# Nanobody substitutions against a Legionellales DUF721 protein

A tyrosine on a helix marks this site on the DUF721 domain-containing protein from Legionellales. Around it lie aliphatic and polar helical residues, several lysines and a short loop. All structures and outcomes here are computed predictions, and none comes from an assay.

Target sequence: MDLMQTTYNKKTRATKLDPTPINQLINQGSLRTLLEKANDIHLLNQILITYLPDALKTFYQVANLRDGVLIIHTGTATHATLLRYHIPQLLQTIQKKYAKKSITEIKTCIKL

Starting nanobody: EVQLVESGGGLVQAGGSLRLSCVASGIISDDDTMAWYRQPPGNERDWVATIPDENTFYADSVKGRFTVSRDNAKNTLYLQMNSLEPEDTATYYCWDVSNDIWGQGTLVTVSS

Predicted starting complex, target first:
Amino acid sequence: MDLMQTTYNKKTRATKLDPTPINQLINQGSLRTLLEKANDIHLLNQILITYLPDALKTFYQVANLRDGVLIIHTGTATHATLLRYHIPQLLQTIQKKYAKKSITEIKTCIKL
Amino acid sequence: EVQLVESGGGLVQAGGSLRLSCVASGIISDDDTMAWYRQPPGNERDWVATIPDENTFYADSVKGRFTVSRDNAKNTLYLQMNSLEPEDTATYYCWDVSNDIWGQGTLVTVSS
């Protein structure tokens, strides 16, 4: 089942343009969803940088938020291990600082 | 429950300055993540600035011209806007990210 078609049924007609409305609204909805996700990840990186210990701030980046799971990339297994020691406090801080979406878990992923 | 009310918008000539205020009408934590967004006429809402705690982050288009700050004694978030340009014309919104609460917006119009 295509959720994008369901979204169109609730859709606004804010712009009255030439293109086929259904296809245009689907494309606009997908772009808006991608932009919102990129904005969310950007904001979560700002929170991460603020609340990581100074010695660690440059080694981690929020890469994704999916189904309540915050994915943080790092370059080495050593940094992944170090982050895991901080995850309980970091998760509590992020949950306190960011209410737009529920975050229940932080996972690390090593990416070169 | 917190409600946010923006004020300080208006008409200003290019090169001028305005200070926007966002007053919380309930109890907010001193360390809430707060942000400013703007919606230019006919466009999507764009990120302007974020203040997760004492750190500040700015969109490239406003760096050096805008300053976000907060006065926790007054439950107020500020946006000082200097060297305004016509492209800064928008409705400006404050967002309490920690509670996921938006203000109603205040209109800023920058004339040539």

Numbering is sequential along each chain, with no antibody scheme applied. At the start, the binder's CDR2 lies against target Leu43, Gln46, Thr50 and Tyr51, while CDR1 and CDR3 meet the target stretch from Lys96 to Lys100. Each candidate carries one substitution in the current lead and is compared with that lead.

## 1. Pro52 to Ile

Pro52 to Ile, in CDR2, is predicted to be beneficial. Proline packs on target Thr50 and makes a backbone hydrogen bond to Tyr51, whereas isoleucine packs on Gln46, Ile47, Thr50 and Tyr51. The branched hydrocarbon probably covers this helical surface more fully. As the pose shifts, binder Tyr37 gains packing and a hydrogen bond with target Asn39, and binder Asp53 forms a salt bridge with target Lys97. This candidate becomes the current lead.

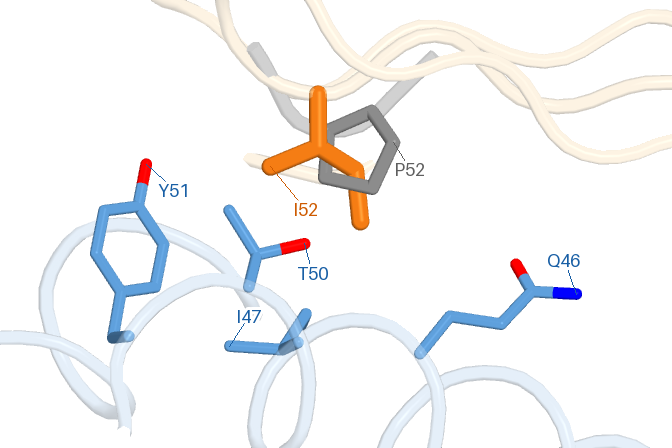
Pro52 to Ile beside target Gln46, Ile47, Thr50 and Tyr51, with the old side chain gray, the new one orange and target residues blue. Dashes in these pictures mark polar contacts in a single prediction; the text follows the consensus of the predictions, so the two can differ.

## 2. Phe57 to Ser

Phe57 to Ser, also in CDR2, is predicted to be strongly deleterious. The ring rests on target Gln46, which serine hardly reaches. The binder moves and loses hydrogen bonds to target Asn39 and Lys97, suggesting that the broad aromatic face helps hold it in place. Phe57 stays.

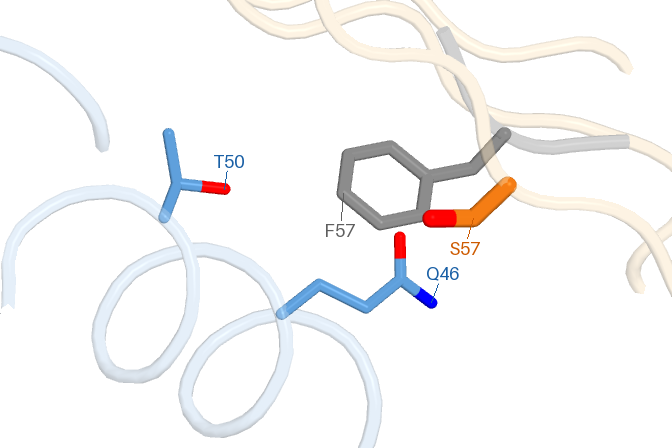
Phe57 to Ser, with target Gln46 and Thr50.

## 3. Ile52 to Asn

For Ile52 to Asn, the prediction is strongly deleterious. No reliable binding arrangement emerges, so there are no new contacts to compare. A polar amide is probably a poor replacement for hydrocarbon lying against target Ile47 and Tyr51. The lead keeps isoleucine.

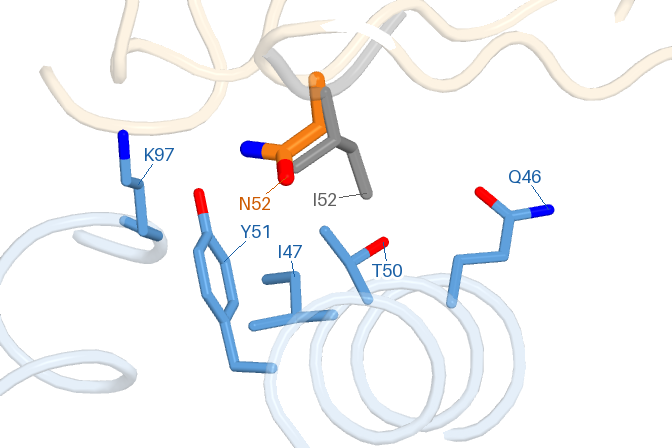
Ile52 to Asn, overlaid on the earlier pose, near target Gln46, Ile47, Thr50 and Tyr51.

## 4. Asn99 to Trp

In CDR3, Asn99 to Trp is predicted to be deleterious. Asparagine only grazes target Ala99, and tryptophan packs against it. However, the pose shifts, and binder Val97 and Ser98 lose their main-chain hydrogen bonds to target Ala99 and Lys97. The bulky ring seems to gain contact at the expense of this pairing, and it is dropped.

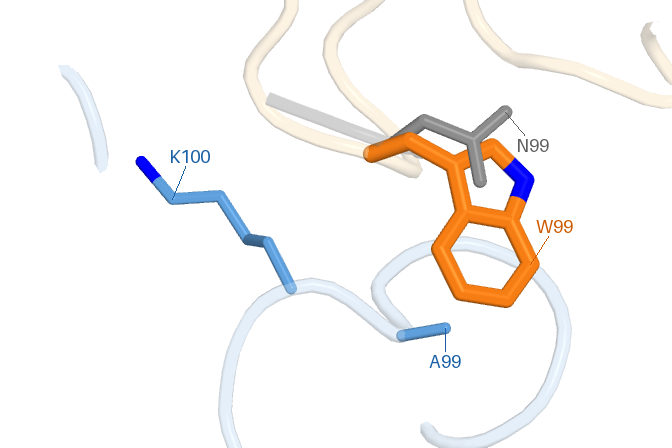
Asn99 to Trp near target Ala99 and Lys100, with the old binder overlaid on the new pose.

## 5. Ser98 to Glu

Ser98 to Glu, in CDR3, is predicted to be deleterious. Serine packs on target Lys97 and hydrogen-bonds to its backbone through both side chain and main chain. Glutamate keeps the packing but trades those bonds for a salt bridge, and binder Val97 loses its bond to target Ala99 as the pose moves. The charge pair apparently cannot replace the close backbone fit, so serine remains.

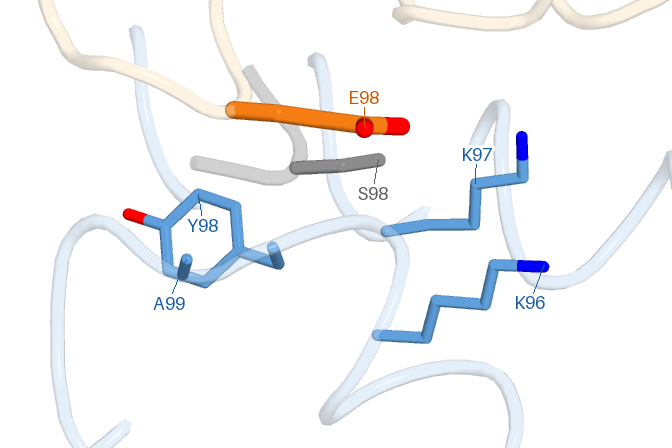
Ser98 to Glu, alongside target Lys96, Lys97, Tyr98 and Ala99.

## 6. Thr33 to Asn

A neutral effect is predicted for Thr33 to Asn in CDR1. Threonine makes little contact with target Lys97 in the lead, while asparagine packs on it and bonds to its backbone. In the shifted pose, binder Asn55 gains a hydrogen bond to target Thr50, but the Tyr37 contacts and Asp53 salt bridge on the binder disappear. Gains and losses seem to cancel, and the lead stands.

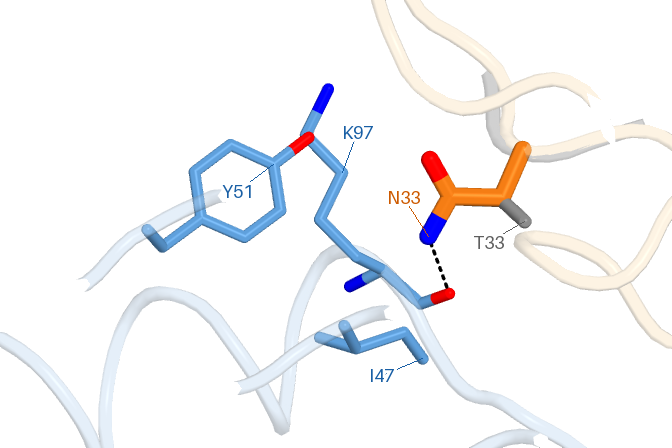
Thr33 to Asn, with target Ile47, Tyr51 and Lys97.

## 7. Asp100 to Pro

Asp100 to Pro, in CDR3, is predicted to be deleterious. Aspartate packs on target Ala99 and Lys100, but proline makes no lasting contact. The pose changes, and binder Val97 and Ser98 lose their hydrogen bonds to the target backbone. Beyond the lost packing, proline's rigid ring may distort CDR3. Aspartate is retained.

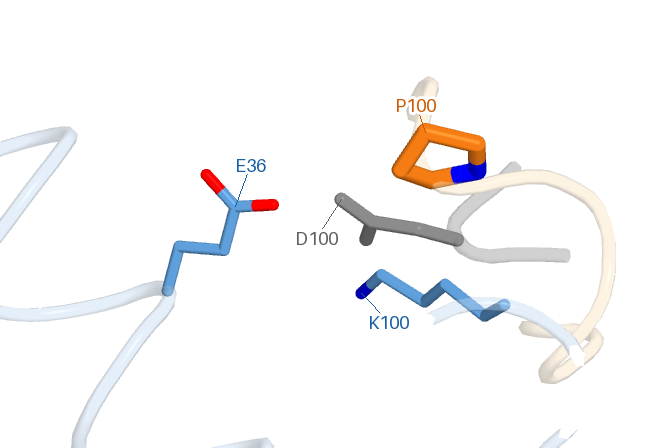
Asp100 to Pro near target Glu36 and Lys100, with the old binder overlaid on the new pose.

## 8. Thr50 to Ala

Changing binder Thr50 to Ala in CDR2 is predicted to be strongly deleterious. Threonine hydrogen-bonds to target Gln46, which alanine's methyl group cannot do, and the candidate yields no trustworthy pose. The hydroxyl may help position CDR2, although threonine's extra bulk could also matter. The lead is unchanged.

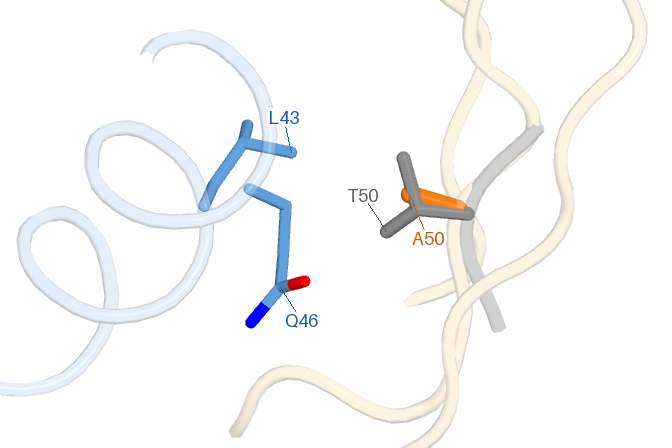
Binder Thr50 to Ala, beside target Leu43 and Gln46.

## 9. Val97 to Leu

Val97 to Leu, in CDR3, is predicted to be beneficial. In the lead, valine packs on target Tyr98 and makes a main-chain hydrogen bond with Ala99. Leucine preserves both and also reaches target Leu43, so its extra length plausibly spans a hydrophobic patch between helix and loop. The pose adjusts, bringing binder Phe57 against target Ile49. The new lead carries Ile52 and Leu97.

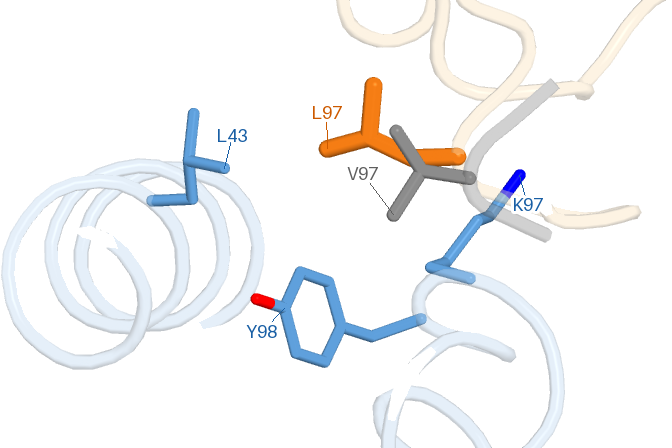
Val97 to Leu, with target Leu43, Lys97 and Tyr98.

## 10. Ser98 to Lys

Ser98 to Lys is predicted to be deleterious. Serine's packing and hydrogen bonds with target Lys97 give way to no stable contact, and binder Leu97 loses its bond to target Ala99 in the altered pose. Nearby target lysines may repel the new charge, but glutamate also does worse here, so length is the likelier shared problem. Ser98 stays.

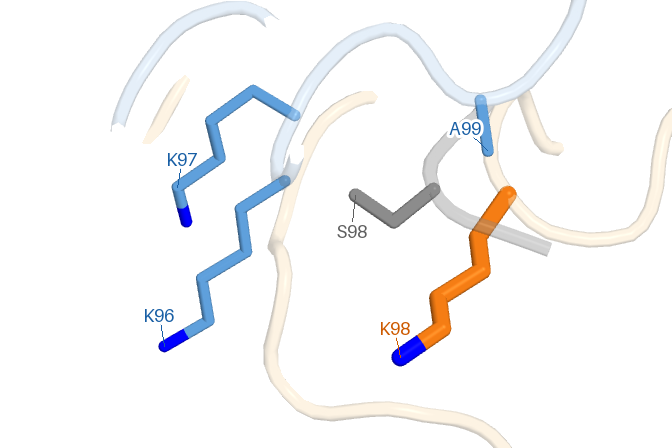
Ser98 to Lys, near target Lys96, Lys97 and Ala99.

## 11. Asp32 to Trp

The prediction for Asp32 to Trp, in CDR1, is beneficial. Aspartate only brushes target Lys97, and tryptophan has no persistent target contact, so direct interactions do not explain the gain. Elsewhere, binder Thr33 now packs on and bonds to target Lys97, and binder Trp95 packs on target Tyr98. Binder Phe57 leaves target Ile49, and Ser98 loses its side-chain bond to the target backbone. The effect may be indirect, through the shape of CDR1. Trp32 joins the lead.

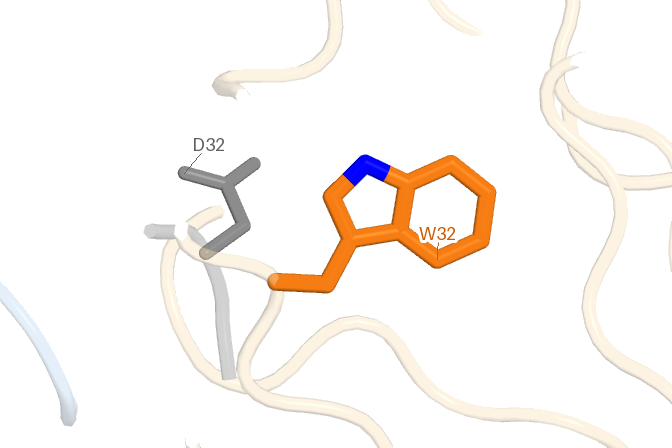
Asp32 to Trp, with no target residue close enough to be drawn.

## 12. Leu97 to Thr

Leu97 to Thr is predicted to be deleterious. Threonine keeps the contacts with target Leu43 and Ala99 and adds a hydrogen bond to the Lys97 backbone, but it no longer packs on Tyr98. Binder Thr33 also loses its hold on target Lys97. The patch appears to prefer a longer, nonpolar side chain, and leucine is kept.

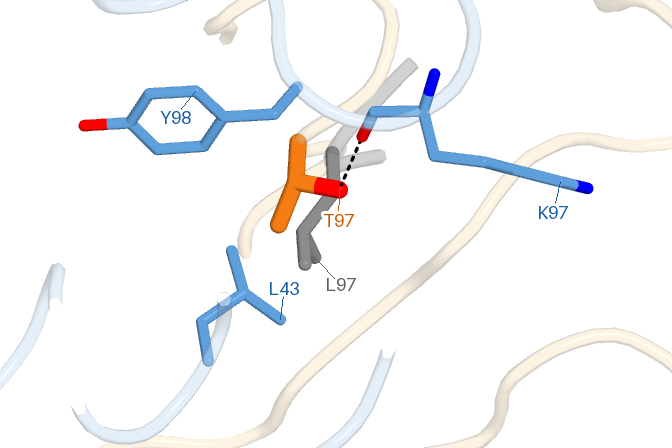
Leu97 to Thr, with target Leu43, Lys97 and Tyr98.

## 13. Asn99 to Asp

Asn99 to Asp is predicted to be neutral. Both residues just skim target Ala99, and no other contact changes. This peripheral position seems to tolerate a charge of similar size more readily than tryptophan's bulk. The lead retains asparagine.

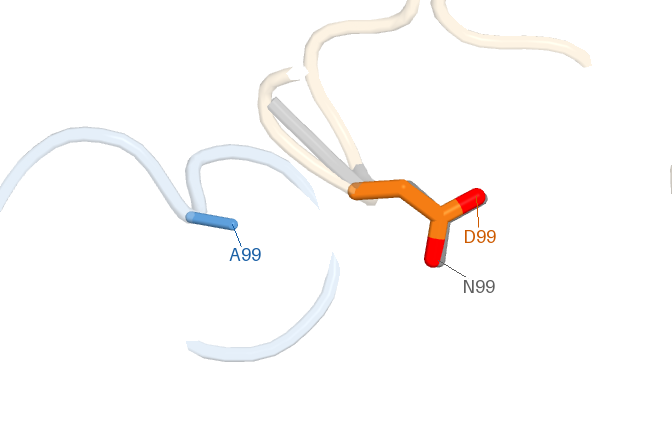
Asn99 to Asp, next to target Ala99.

## 14. Asp100 to Ala

A strongly deleterious effect is predicted for Asp100 to Ala. Alanine still packs on target Lys100 but no longer on Ala99, while binder Asp53 and Trp95 lose packing on target Tyr51 and Tyr98, respectively. Like proline, it removes a negative charge near a target lysine. That may contribute, though no salt bridge is modelled here and the contacts only partly explain so large a drop. Asp100 remains.

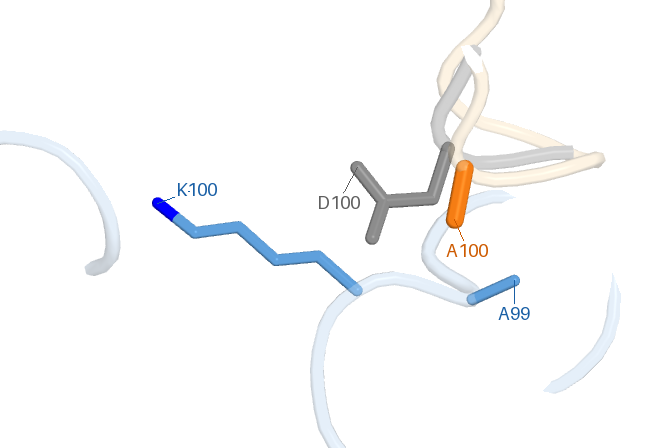
Asp100 to Ala, beside target Ala99 and Lys100.

## 15. Asp53 to His

Asp53 to His, in CDR2, is predicted to be strongly deleterious. Aspartate packs on and hydrogen-bonds to target Tyr51 while forming a salt bridge with Lys97. With histidine, no dependable complex is obtained. The larger ring, lacking a negative charge, probably cannot link these two residues. The lead keeps aspartate.

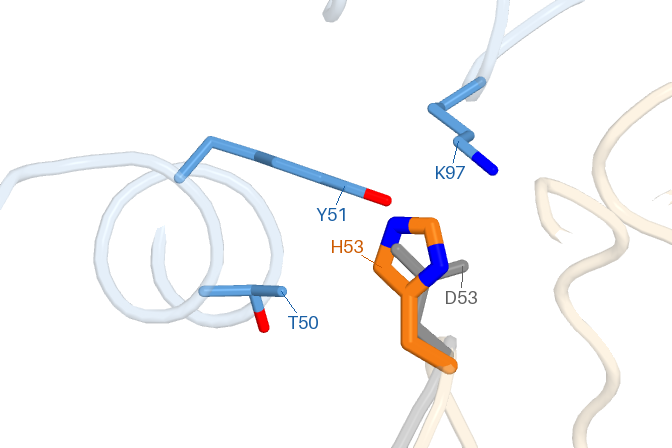
Asp53 to His, overlaid on the earlier pose, near target Thr50, Tyr51 and Lys97.

## 16. Ile52 to Asn

Tried in the lead containing Trp32 and Leu97, Ile52 to Asn is again predicted to be strongly deleterious. Isoleucine's packing along the target helix gives way to an uncertain pose. The intervening gains evidently do not offset a polar residue here, and Ile52 stays.

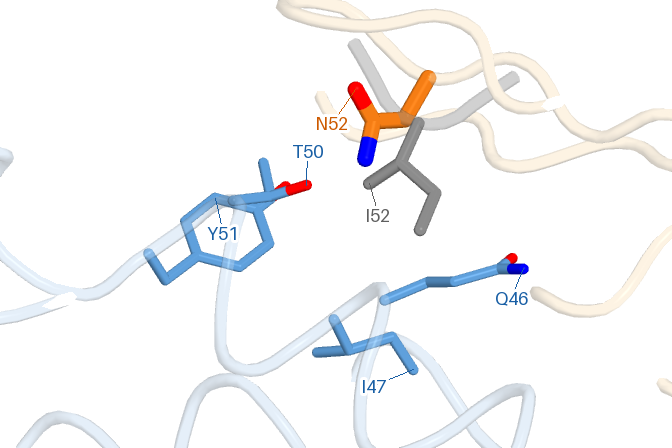
Ile52 to Asn, overlaid on the earlier pose, beside target Gln46, Ile47, Thr50 and Tyr51.

## 17. Asp31 to Asn

Asp31 to Asn, in CDR1, is predicted to be neutral. The salt bridges with target Lys96 and Lys97 vanish, while the backbone hydrogen bond to Lys97 survives. These charge pairs may be exposed to water and so contribute little. The lead is unchanged.

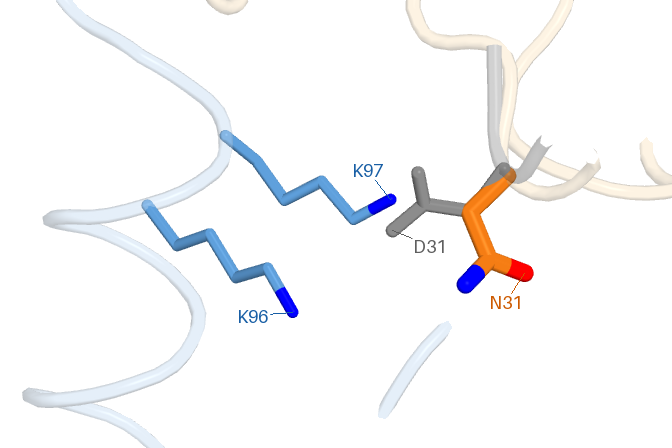
Asp31 to Asn, with target Lys96 and Lys97.

## The resulting design

The best design is candidate 11, combining Pro52 to Ile, Val97 to Leu and Asp32 to Trp. It is predicted to be far better than the starting nanobody, with a confidently modelled interface.

Final sequence: EVQLVESGGGLVQAGGSLRLSCVASGIISDDWTMAWYRQPPGNERDWVATIIDENTFYADSVKGRFTVSRDNAKNTLYLQMNSLEPEDTATYYCWDLSNDIWGQGTLVTVSS

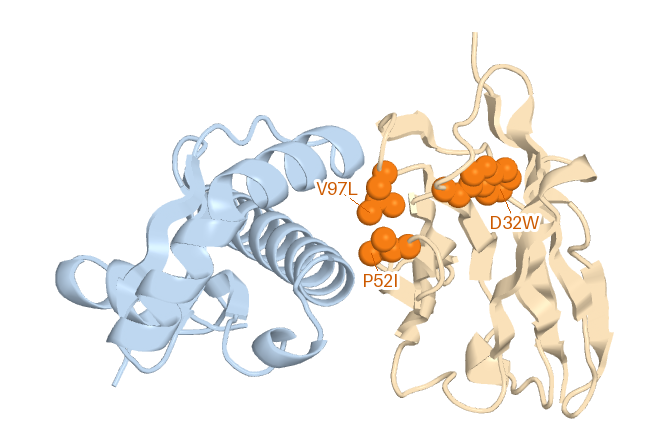
The whole final complex, with the target pale blue, the binder pale orange and the side chains that differ from the start as orange spheres.

## What the target wants from a binder

The predictions favor two nonpolar anchors: binder Ile52 against the target helix from Gln46 to Tyr51, and binder Leu97 across target Leu43 and Tyr98. Around target Gln46, they favor the aromatic face of binder Phe57 and the hydroxyl of binder Thr50. Binder Asp53 supplies a short acidic link between target Tyr51 and Lys97.

In CDR3, they favor a small Ser98, main-chain pairing with target Lys97 and Ala99, and Asp100 beside target Lys100. Trp32 in CDR1 is also favored, for unclear reasons. Binder positions 31, 33 and 99 tolerate the conservative substitutions tried.

On the binder, the predictions argue against polar residues at 52 or 97, shrinking 50 or 57, replacing the aspartates at 53 or 100, long charged side chains at 98 and bulk at 99. An added salt bridge or packing contact is not expected to help if it costs the backbone pairing.